# Reading an Aromatic, Lysine-Rimmed Surface: A Nanobody Against CspD

How does a protein grip a surface that is greasy in the middle and charged at the edges? That is the problem posed by the cold shock-like protein CspD from Pseudomonadota. Cold shock proteins typically use a surface like this to hold single-stranded nucleic acids. On the target, Trp8, Tyr15, Phe17, Phe28, His30 and His60 offer rings to pack against, while Lys7, Lys13 and Lys57 bring positive charge and Asp26 a negative one. A binder must cover the rings without leaving the charges unanswered.

The binder is a nanobody, which reaches the target with three loops, CDR1, CDR2 and CDR3. Its residues are numbered sequentially along the chain, not by an antibody scheme. All structures and outcomes below are computed; none has been measured in a laboratory. Each mutant is built on the best design so far and takes its place only if its predicted binding is stronger.

Target sequence: MYTGMVKWFNNAKGYGFILSEDGGGDIFAHYSAIDMDGYKTLKAGQTVTFETEQGPKGLHATQIQAVEPQTEKQPSPEQQEPELAAN

Starting nanobody: QVQLVESGGGLVQTGDSLRLSCAASGRTSSLVEMGWFRQAPGKERELVAAIHLYLETTYYADFAKGRFTISRDNAKNMLYLRMSSLKPEDTAVYYCAAETKEYPSDDFKDADYWGQGTQVTVSS

Here is the predicted structure of the unmutated complex.
């Protein structure tokens, strides 16, 4: 189990990156790996715990959990999944 | 900085196949998404296909489904677009585009890195 801070997370894309405390590179975070009820999202500066697995371009975070109740009040979700914005 | 260079365009006949290539150089470790756009004279640039480099998921515009295939070679930092069953309406300048971890956007059409384009002309 690792601890890190969310670098950024884009709700429209459903992904972002985590900076691990151990100083490793950026770790890819997809919304489907977020272990929380309701709308699955992360916020820049948020502290999380996670496991890792090797992906095609680098480490992917898995079992992502918030360490503390988010850094802001969560908005009311309109959808179960992250907002969809087609490219 | 990332640089993108397209190649493989040219004049072909209706029904032909063609493979476009895009060579990426520079800080390619930062790449997250790559894709192809096209722009015909007098028209807006439109997305053709895209691939997410971490997820390996692909997207195709409706006109491209079944005819075009996006792929890449991770070791060579190459992106490809194989186009088959080409039609005169596929005539356009084709652009390679890329998005990085440092400059996320909400929509890939607003990507920060673009090639200069390669012309594809399909004659009847």
């Amino acid at each position: 189990m690792y601890t890190g801070m969310v670098k950024w997370f884009n709700n429209a894309k459903g992904y972002g990156f985590i900076l691990s405390e151990d100083g490793g590179g950026d770790i890819f975070a997809h919304y489907s790996a977020i272990d929380m009820d309701g709308y699955k999202t992360l916020k820049a500066g948020q502290t999380v715990t996670f496991e890792t697995e090797q992906g095609p371009k680098g480490l992917h975070a898995t079992q992502i959990q918030a360490v503390e109740p988010q850094t802001e009040k969560q908005p009311s979700p309109e959808q179960q999944e992250p907002e969809l914005a087609a490219n | 900085q990332v640089q993108l260079v397209e190649s493989g365009g040219g004049l072909v006949q209706t029904g032909d196949s063609l493979r476009l290539s895009c060579a990426a150089s520079g800080r390619t470790s930062s790449l997250v998404e790559m894709g192809w756009f096209r722009q015909a004279p007098g028209k807006e640039r439109e997305l053709v296909a895209a691939i997410h480099l971490y997820l390996e998921t692909t997207y195709y515009a409706d006109f491209a489904k079944g005819r075009f295939t996006i792929s890449r070679d991770n070791a060579k930092n190459m992106l490809y677009l194989r186009m088959s069953s080409l039609k005169p309406e596929d005539t356009a300048v084709y652009y390679c585009a890329a998005e990085t971890k440092e400059y996320p956007s909400d929509d890939f059409k607003d990507a920060d890195y673009w090639g200069q384009g390669t012309q594809v002309t399909v004659s009847s």

## 1. Leu31→Met/Leu55→Phe

What happens when one CDR1 leucine and one CDR2 leucine give way to other hydrophobic residues? The double mutant is predicted to bind much more weakly, so the best design so far is unchanged. Before the replacements, Leu31 makes a backbone hydrogen bond to target Lys57, and Leu55 packs against target Phe28 and His30. Afterwards the model no longer places the nanobody reliably. Both new residues are still hydrophobic, so polarity does not explain the loss, and the pair cannot show which replacement matters more.

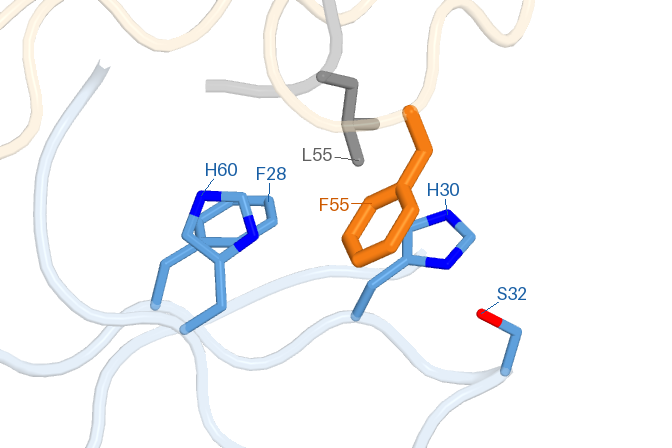
Leu55→Phe near target Phe28, His30, Ser32 and His60, with the old side chain gray, the new one orange and the target's residues blue. Here and below, any dashes link polar atoms that lie close in one sampled model; only those that persist from model to model count as bonds in the text.

## 2. Val32→Pro

Can proline stand in for valine in the middle of CDR1? This replacement is expected to hurt binding badly, and it is not kept. Val32 packs on target Tyr15 and Phe17, at the aromatic center of the site. With Pro32, no trustworthy placement remains. Proline is also nonpolar, so the likelier problem is its rigidity, which may not suit the shape this loop needs.

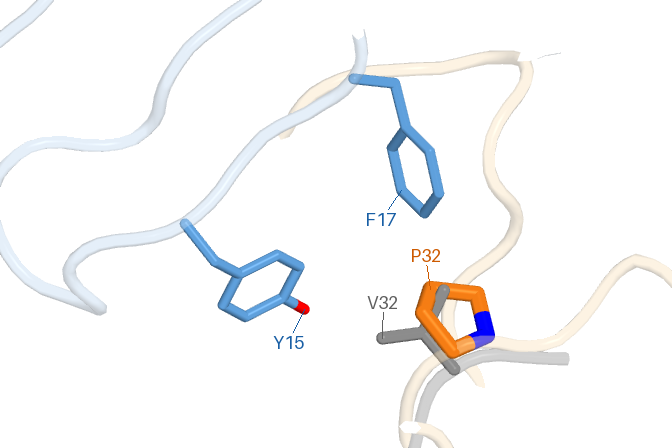
Val32→Pro beside target Tyr15 and Phe17.

## 3. Ser105→Val

Does a CDR3 serine that bonds through its backbone lose anything by becoming valine? Predicted binding is stronger, and Val105 joins the best design so far. Ser105 makes a backbone hydrogen bond to target Asn10; in the mutant, the backbone bond from Val105 goes to target Lys13 instead. Since the bond never relied on the serine side chain, the polar group is probably dispensable here. The contacts do not show why valine should be better.

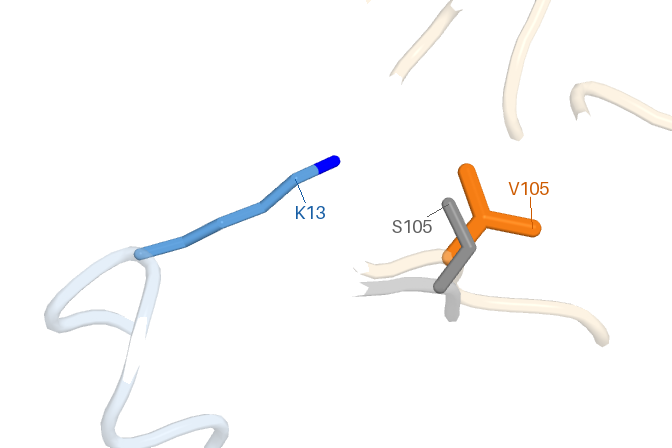
Ser105→Val near target Lys13.

## 4. His52→Tyr/Glu102→Asp/Asp106→Glu

What do a new ring in CDR2 and two acid-for-acid swaps in CDR3 do together? The triple mutant is predicted to bind more tightly and becomes the best design so far. His52 packs on target Tyr15 and Phe28, whereas Tyr52 packs on Lys13 and Tyr15. Glu102 has no steady partner, but Asp102 forms a salt bridge with target Lys7, though it also sits near the like charge of target Asp26. Asp106 holds target Asn10 with a hydrogen bond, and Glu106 does so through its backbone.

Elsewhere, Leu31 gains a backbone bond to Lys57 as Thr28 loses one, Val105 returns from Lys13 to Asn10, and Val32 leaves Tyr15. The new salt bridge may contribute, but the three replacements are not separated.

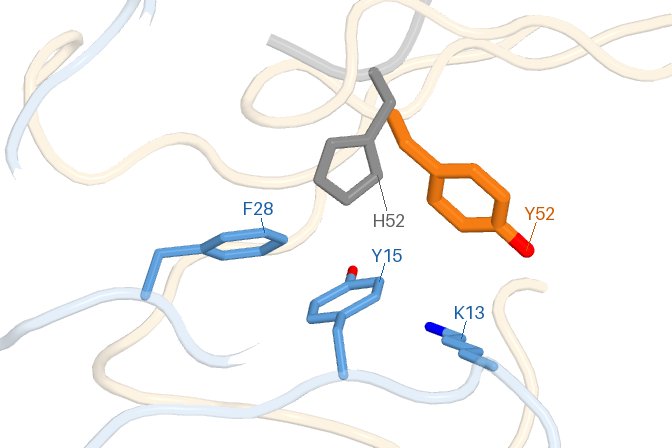
His52→Tyr near target Lys13, Tyr15 and Phe28.

## 5. Leu55→Met/Glu106→Trp/Phe108→Asp

How much change can the edge of CDR2 and the end of CDR3 absorb at once? This mutant is predicted to bind far more weakly, and none of its replacements is kept. Leu55 packs on target Phe28 and His30, Glu106 makes a backbone hydrogen bond to target Asn10, and Phe108 only grazes target Lys13. The mutant yields no dependable arrangement of the two proteins. Tryptophan is much bulkier than glutamate and may not fit, but any of the three could be responsible.

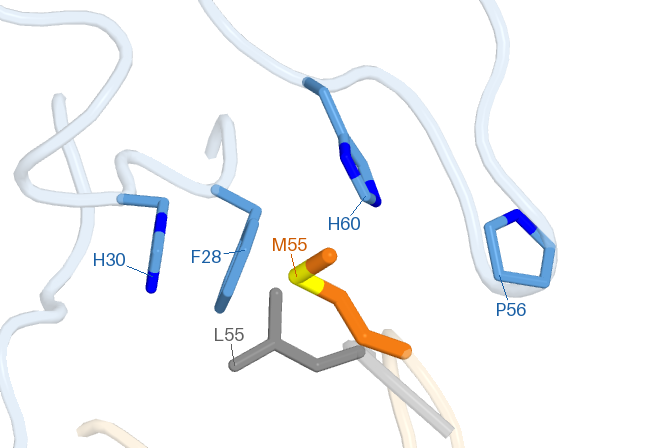
Leu55→Met, laid onto the earlier design's pose, near target Phe28, His30, Pro56 and His60.

## 6. Leu31→Gln/Leu53→Glu/Tyr54→Leu

Would a negative charge near target Lys57 make up for a lost aromatic ring? As part of this triple mutant, it does not: predicted binding is far weaker, and the best design so far stands. Leu31 gives a backbone bond to Lys57, Leu53 packs on that same lysine, and Tyr54 lies against target Phe17, Phe28 and Lys57. None of these contacts can be relied on in the mutant. Leucine keeps Tyr54's hydrophobic character but not its ring, which may be part of the cost.

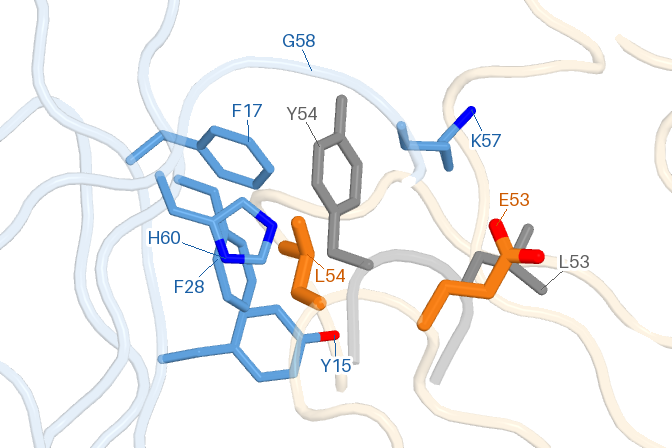
Tyr54→Leu and Leu53→Glu, laid onto the earlier design's pose, near target Tyr15, Phe17, Phe28, Lys57, Gly58 and His60.

## 7. Lys101→Val

What if the CDR3 lysine loses its charge? This single replacement is predicted to weaken binding severely, and Lys101 stays. Lys101 does several jobs: it forms a salt bridge with target Asp26, packs on Phe17 and Asp26, and makes a backbone hydrogen bond to Trp8. Valine can offer a small hydrophobic surface but cannot answer Asp26. Losing that charge pair is the likely reason the model finds no secure binding mode.

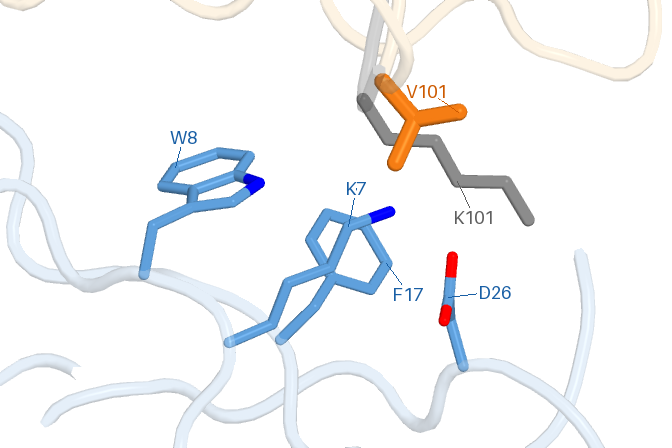
Lys101→Val, laid onto the earlier design's pose, near target Lys7, Trp8, Phe17 and Asp26.

## 8. Leu31→Tyr/Glu33→Leu/Tyr52→Ala

Can an aromatic ring move from CDR2 to CDR1 while an acid is removed? The mutant is expected to bind much more weakly, and it is set aside. Glu33 forms a salt bridge with target Lys13, Tyr52 packs on Lys13 and Tyr15, and Leu31 holds Lys57 through its backbone. In the mutant the predicted complex loses its definition. Leucine cannot pair with Lys13 and alanine has little surface to pack, so both changes plausibly hurt, though their shares are unknown.

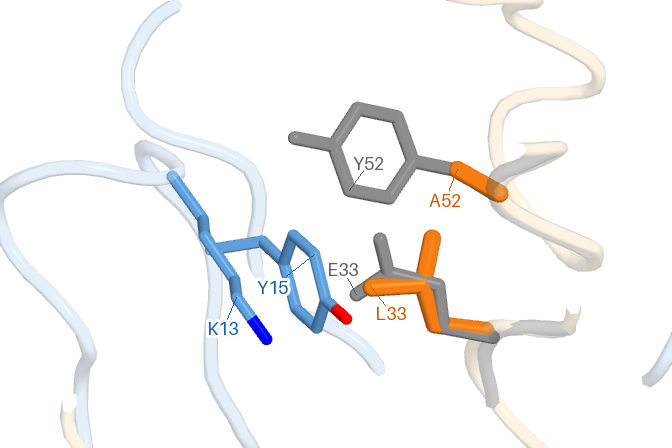
Tyr52→Ala and Glu33→Leu, laid onto the earlier design's pose, near target Lys13 and Tyr15.

## 9. Ser29→Phe

Ser29 bonds to target Lys57 through its backbone, so is its side chain free to change? Not to phenylalanine: predicted binding is far weaker, and serine is retained. Phenylalanine still has a backbone that could make the bond, yet the pose becomes unreliable. The likely obstacle is size, as a large ring replaces a very small side chain.

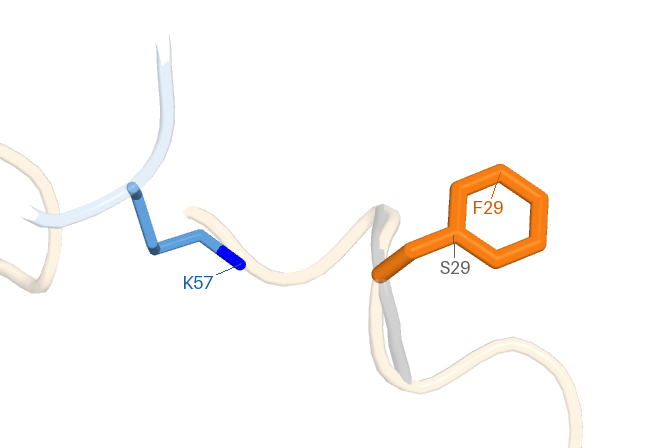
Ser29→Phe, laid onto the earlier design's pose, near target Lys57.

## 10. Thr100→Asp/Phe108→Leu

Do two CDR3 positions with little or no hold on the target matter? Changed together, they are predicted to weaken binding drastically, so neither replacement is kept. Thr100 has no steady target contact, and Phe108 makes only a marginal one with Lys13. The contacts therefore do not explain why the predicted complex falls apart, and this pair alone cannot say which residue is to blame.

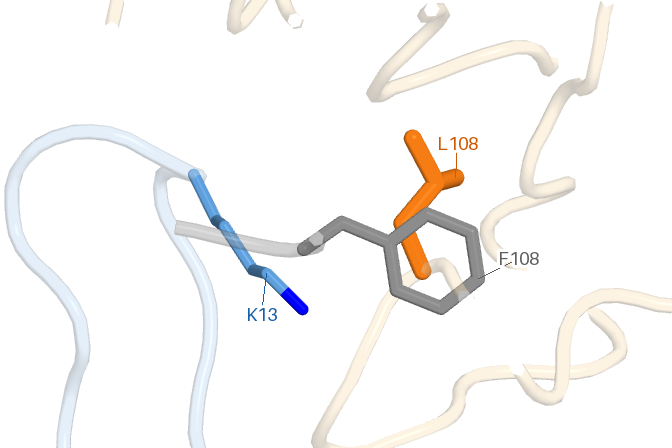
Phe108→Leu near target Lys13.

## 11. Tyr103→Arg/Phe108→Leu

What if Phe108→Leu is instead paired with a new positive charge at position 103? Predicted binding is essentially unchanged, and the best design so far stays as it was. Neither Tyr103 nor Arg103 holds the target steadily, and Leu108 touches Lys13 as lightly as Phe108 does. Leucine at 108 is thus tolerated in this setting, which turns suspicion for the previous result toward Asp100.

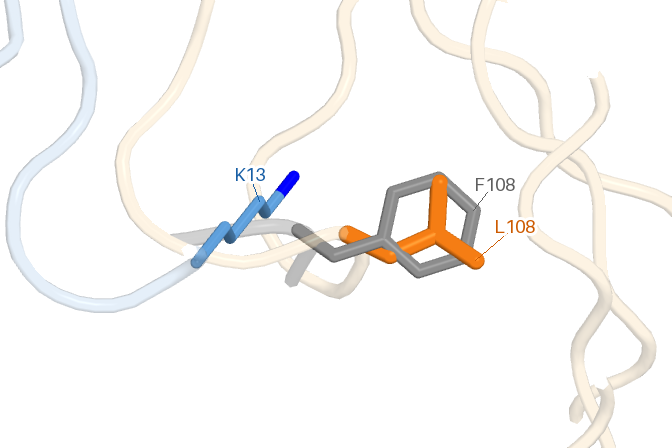
Phe108→Leu near target Lys13, here in the mutant that also carries Tyr103→Arg.

## 12. Thr100→Asp

Is Asp100 harmful by itself? Yes, according to the model: predicted binding is far weaker, and threonine remains. Thr100 has no steady contact to lose, so the cause does not lie in a visible interaction with the target. The added negative charge may disturb CDR3 itself, but the contacts cannot confirm that.

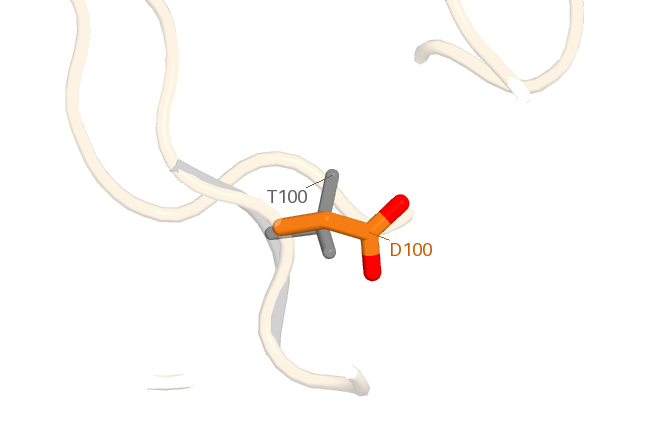
Thr100→Asp, laid onto the earlier design's pose, with no target residue close enough to be drawn.

## 13. Val32→Ile/Glu33→Asp/Tyr54→Ser

Are two conservative CDR1 swaps safe alongside the loss of a CDR2 ring? This mutant is predicted to bind much more weakly and is not carried forward. Val32 packs on target Phe17, Glu33 pairs with Lys13, and Tyr54 covers Phe17, Phe28 and Lys57. The mutant has no settled pose. Isoleucine stays hydrophobic and aspartate stays acidic, whereas serine is small and polar, a poor match for aromatic neighbors. That makes Tyr54→Ser the natural suspect, not a proven one.

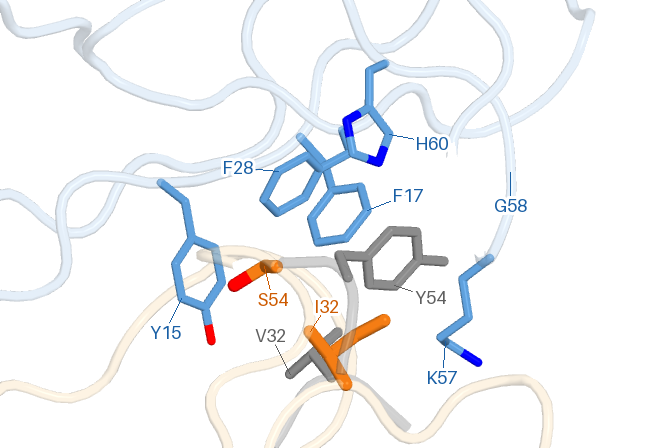
Tyr54→Ser and Val32→Ile, laid onto the earlier design's pose, near target Tyr15, Phe17, Phe28, Lys57, Gly58 and His60.

## 14. Tyr52→Phe/Glu56→Asn/Lys101→Ile

Can the site do without a hydroxyl and two charges? The triple mutant is expected to hurt binding severely, and the best design so far holds. Tyr52 packs on target Lys13 and Tyr15, Glu56 on target Pro56, and Lys101 pairs with Asp26 while also contacting Trp8 and Phe17. After the replacements, the model cannot settle on an interface. Isoleucine, like the valine tried earlier at 101, has no charge for Asp26, which probably accounts for much of the loss; the other two changes remain unresolved.

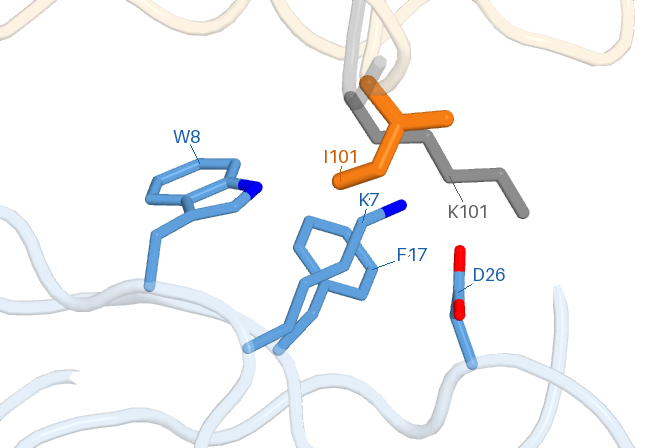
Lys101→Ile, laid onto the earlier design's pose, near target Lys7, Trp8, Phe17 and Asp26.

## 15. Tyr54→Met/Glu99→Thr

Will a flexible hydrophobic chain replace the tyrosine if a CDR3 acid is neutralized too? The double mutant is predicted to bind far more weakly, and both original residues stay. Tyr54 packs on target Phe17, Phe28 and Lys57, and Glu99 forms a salt bridge with Lys13. Neither interaction survives in a believable pose. Methionine lacks the ring and threonine lacks the charge, so either loss could contribute.

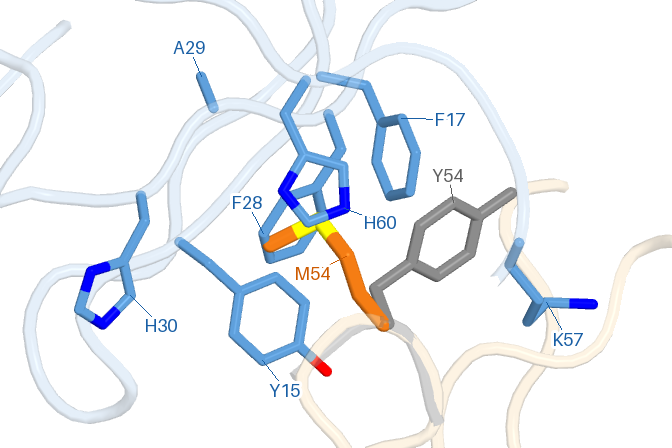
Tyr54→Met, laid onto the earlier design's pose, near target Tyr15, Phe17, Phe28, Ala29, His30, Lys57 and His60.

## 16. Thr100→Asp/Tyr103→Arg

What becomes of Asp100 when Arg103 accompanies it? Now predicted binding is stronger, and the pair enters the best design so far. Neither position contacts the target steadily before or after. Val32 regains its packing on target Tyr15, while Lys101 comes near the like charge of Lys7. Asp100 and Arg103 carry opposite charges and may offset each other within CDR3, which would fit the poor result for Asp100 alone, but the target contacts do not prove it.

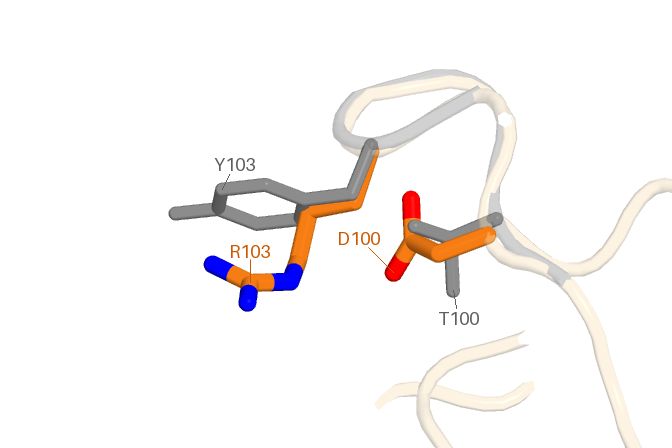
Thr100→Asp and Tyr103→Arg, with no target residue close enough to be drawn.

## 17. Ser29→Pro/Glu33→Ala

Can CDR1 give up both a flexible serine and an acid? This mutant is predicted to bind far more weakly, and it is rejected. Ser29's backbone bond to target Lys57 and Glu33's salt bridge with Lys13 both vanish; the nanobody shifts, and Val105 loses its backbone bond to Asn10. Alanine cannot pair with a lysine, which plausibly explains part of the damage, while proline's rigidity may add to it.

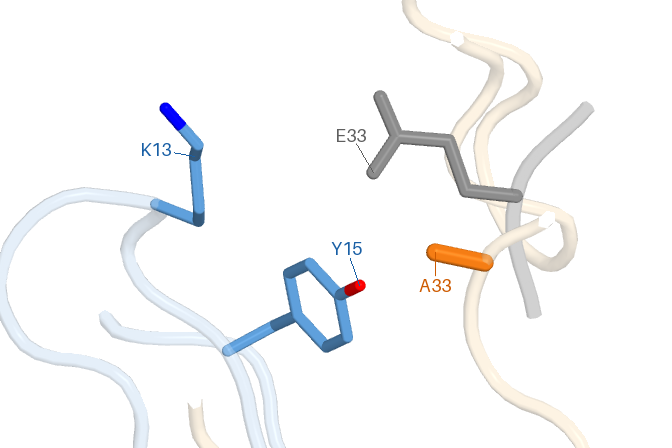
Glu33→Ala near target Lys13 and Tyr15.

## 18. Tyr52→Asn/Glu99→Asp/Asp102→Glu

If the acids keep their charge, does the ring at 52 still matter? Predicted binding is weaker, though not drastically so, and the best design so far is retained. Asp99 keeps the salt bridge with target Lys13, and Glu102 keeps the one with Lys7 as well as its closeness to Asp26. Asn52, however, only brushes Tyr15 and Phe28, where Tyr52 packed on Lys13 and Tyr15. Glu33 gains a hydrogen bond to Tyr15, and Lys101 moves away from Lys7. The lost ring is the likeliest cause, but the acid swaps are not cleared.

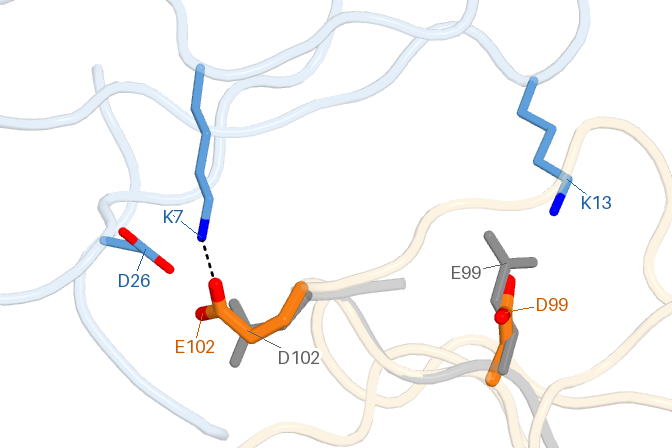
Asp102→Glu and Glu99→Asp near target Lys7, Lys13 and Asp26.

## The design that results

The overall best is the mutant carrying His52→Tyr, Thr100→Asp, Glu102→Asp, Tyr103→Arg, Ser105→Val and Asp106→Glu. It is predicted to bind much more tightly than the starting nanobody, with a confidently modelled interface.

Final nanobody: QVQLVESGGGLVQTGDSLRLSCAASGRTSSLVEMGWFRQAPGKERELVAAIYLYLETTYYADFAKGRFTISRDNAKNMLYLRMSSLKPEDTAVYYCAAEDKDRPVEDFKDADYWGQGTQVTVSS

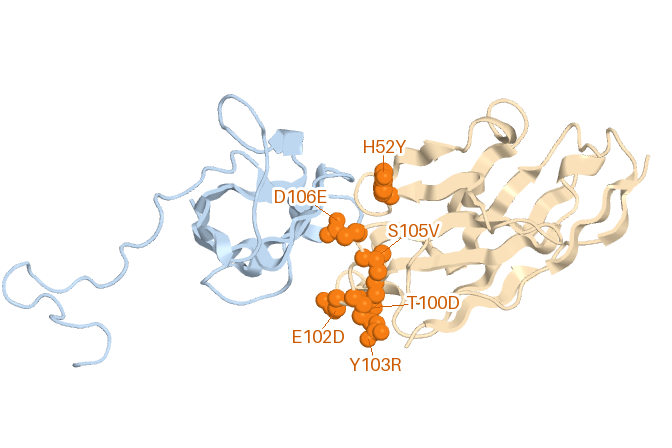
The whole final complex, with the target pale blue, the binder pale orange and the side chains that differ from the start shown as orange spheres.

## What this target wants from a binder

The predictions favor aromatic side chains over the target's rings. Tyr54 covers Phe17 and Phe28, and every mutant that replaces it, with leucine, serine or methionine, does far worse, although always alongside other changes. Tyr52 looks useful beside Lys13 and Tyr15, with the same caution. Leu55 should probably stay, since mutants with phenylalanine or methionine there also fail, again in company.

Charges should be matched. Position 101 wants a lysine for Asp26: valine alone is very costly, and isoleucine fares no better within a triple mutant. Acids at 33 and 99 suit Lys13, and one at 102 suits Lys7, where aspartate and glutamate both form the salt bridge.

CDR1 needs care even where only its backbone bonds. Phenylalanine at 29 and proline at 32 are each predicted to be damaging alone. At 105, valine is favored over serine.

Finally, residues that do not touch the target are not automatically free to change. Asp100 is predicted to be harmful alone yet helpful with Arg103, so such positions are best judged together. What to avoid, then, is uncharged replacements for the paired residues, small or non-aromatic ones for the tyrosines, and bulk or rigidity in CDR1.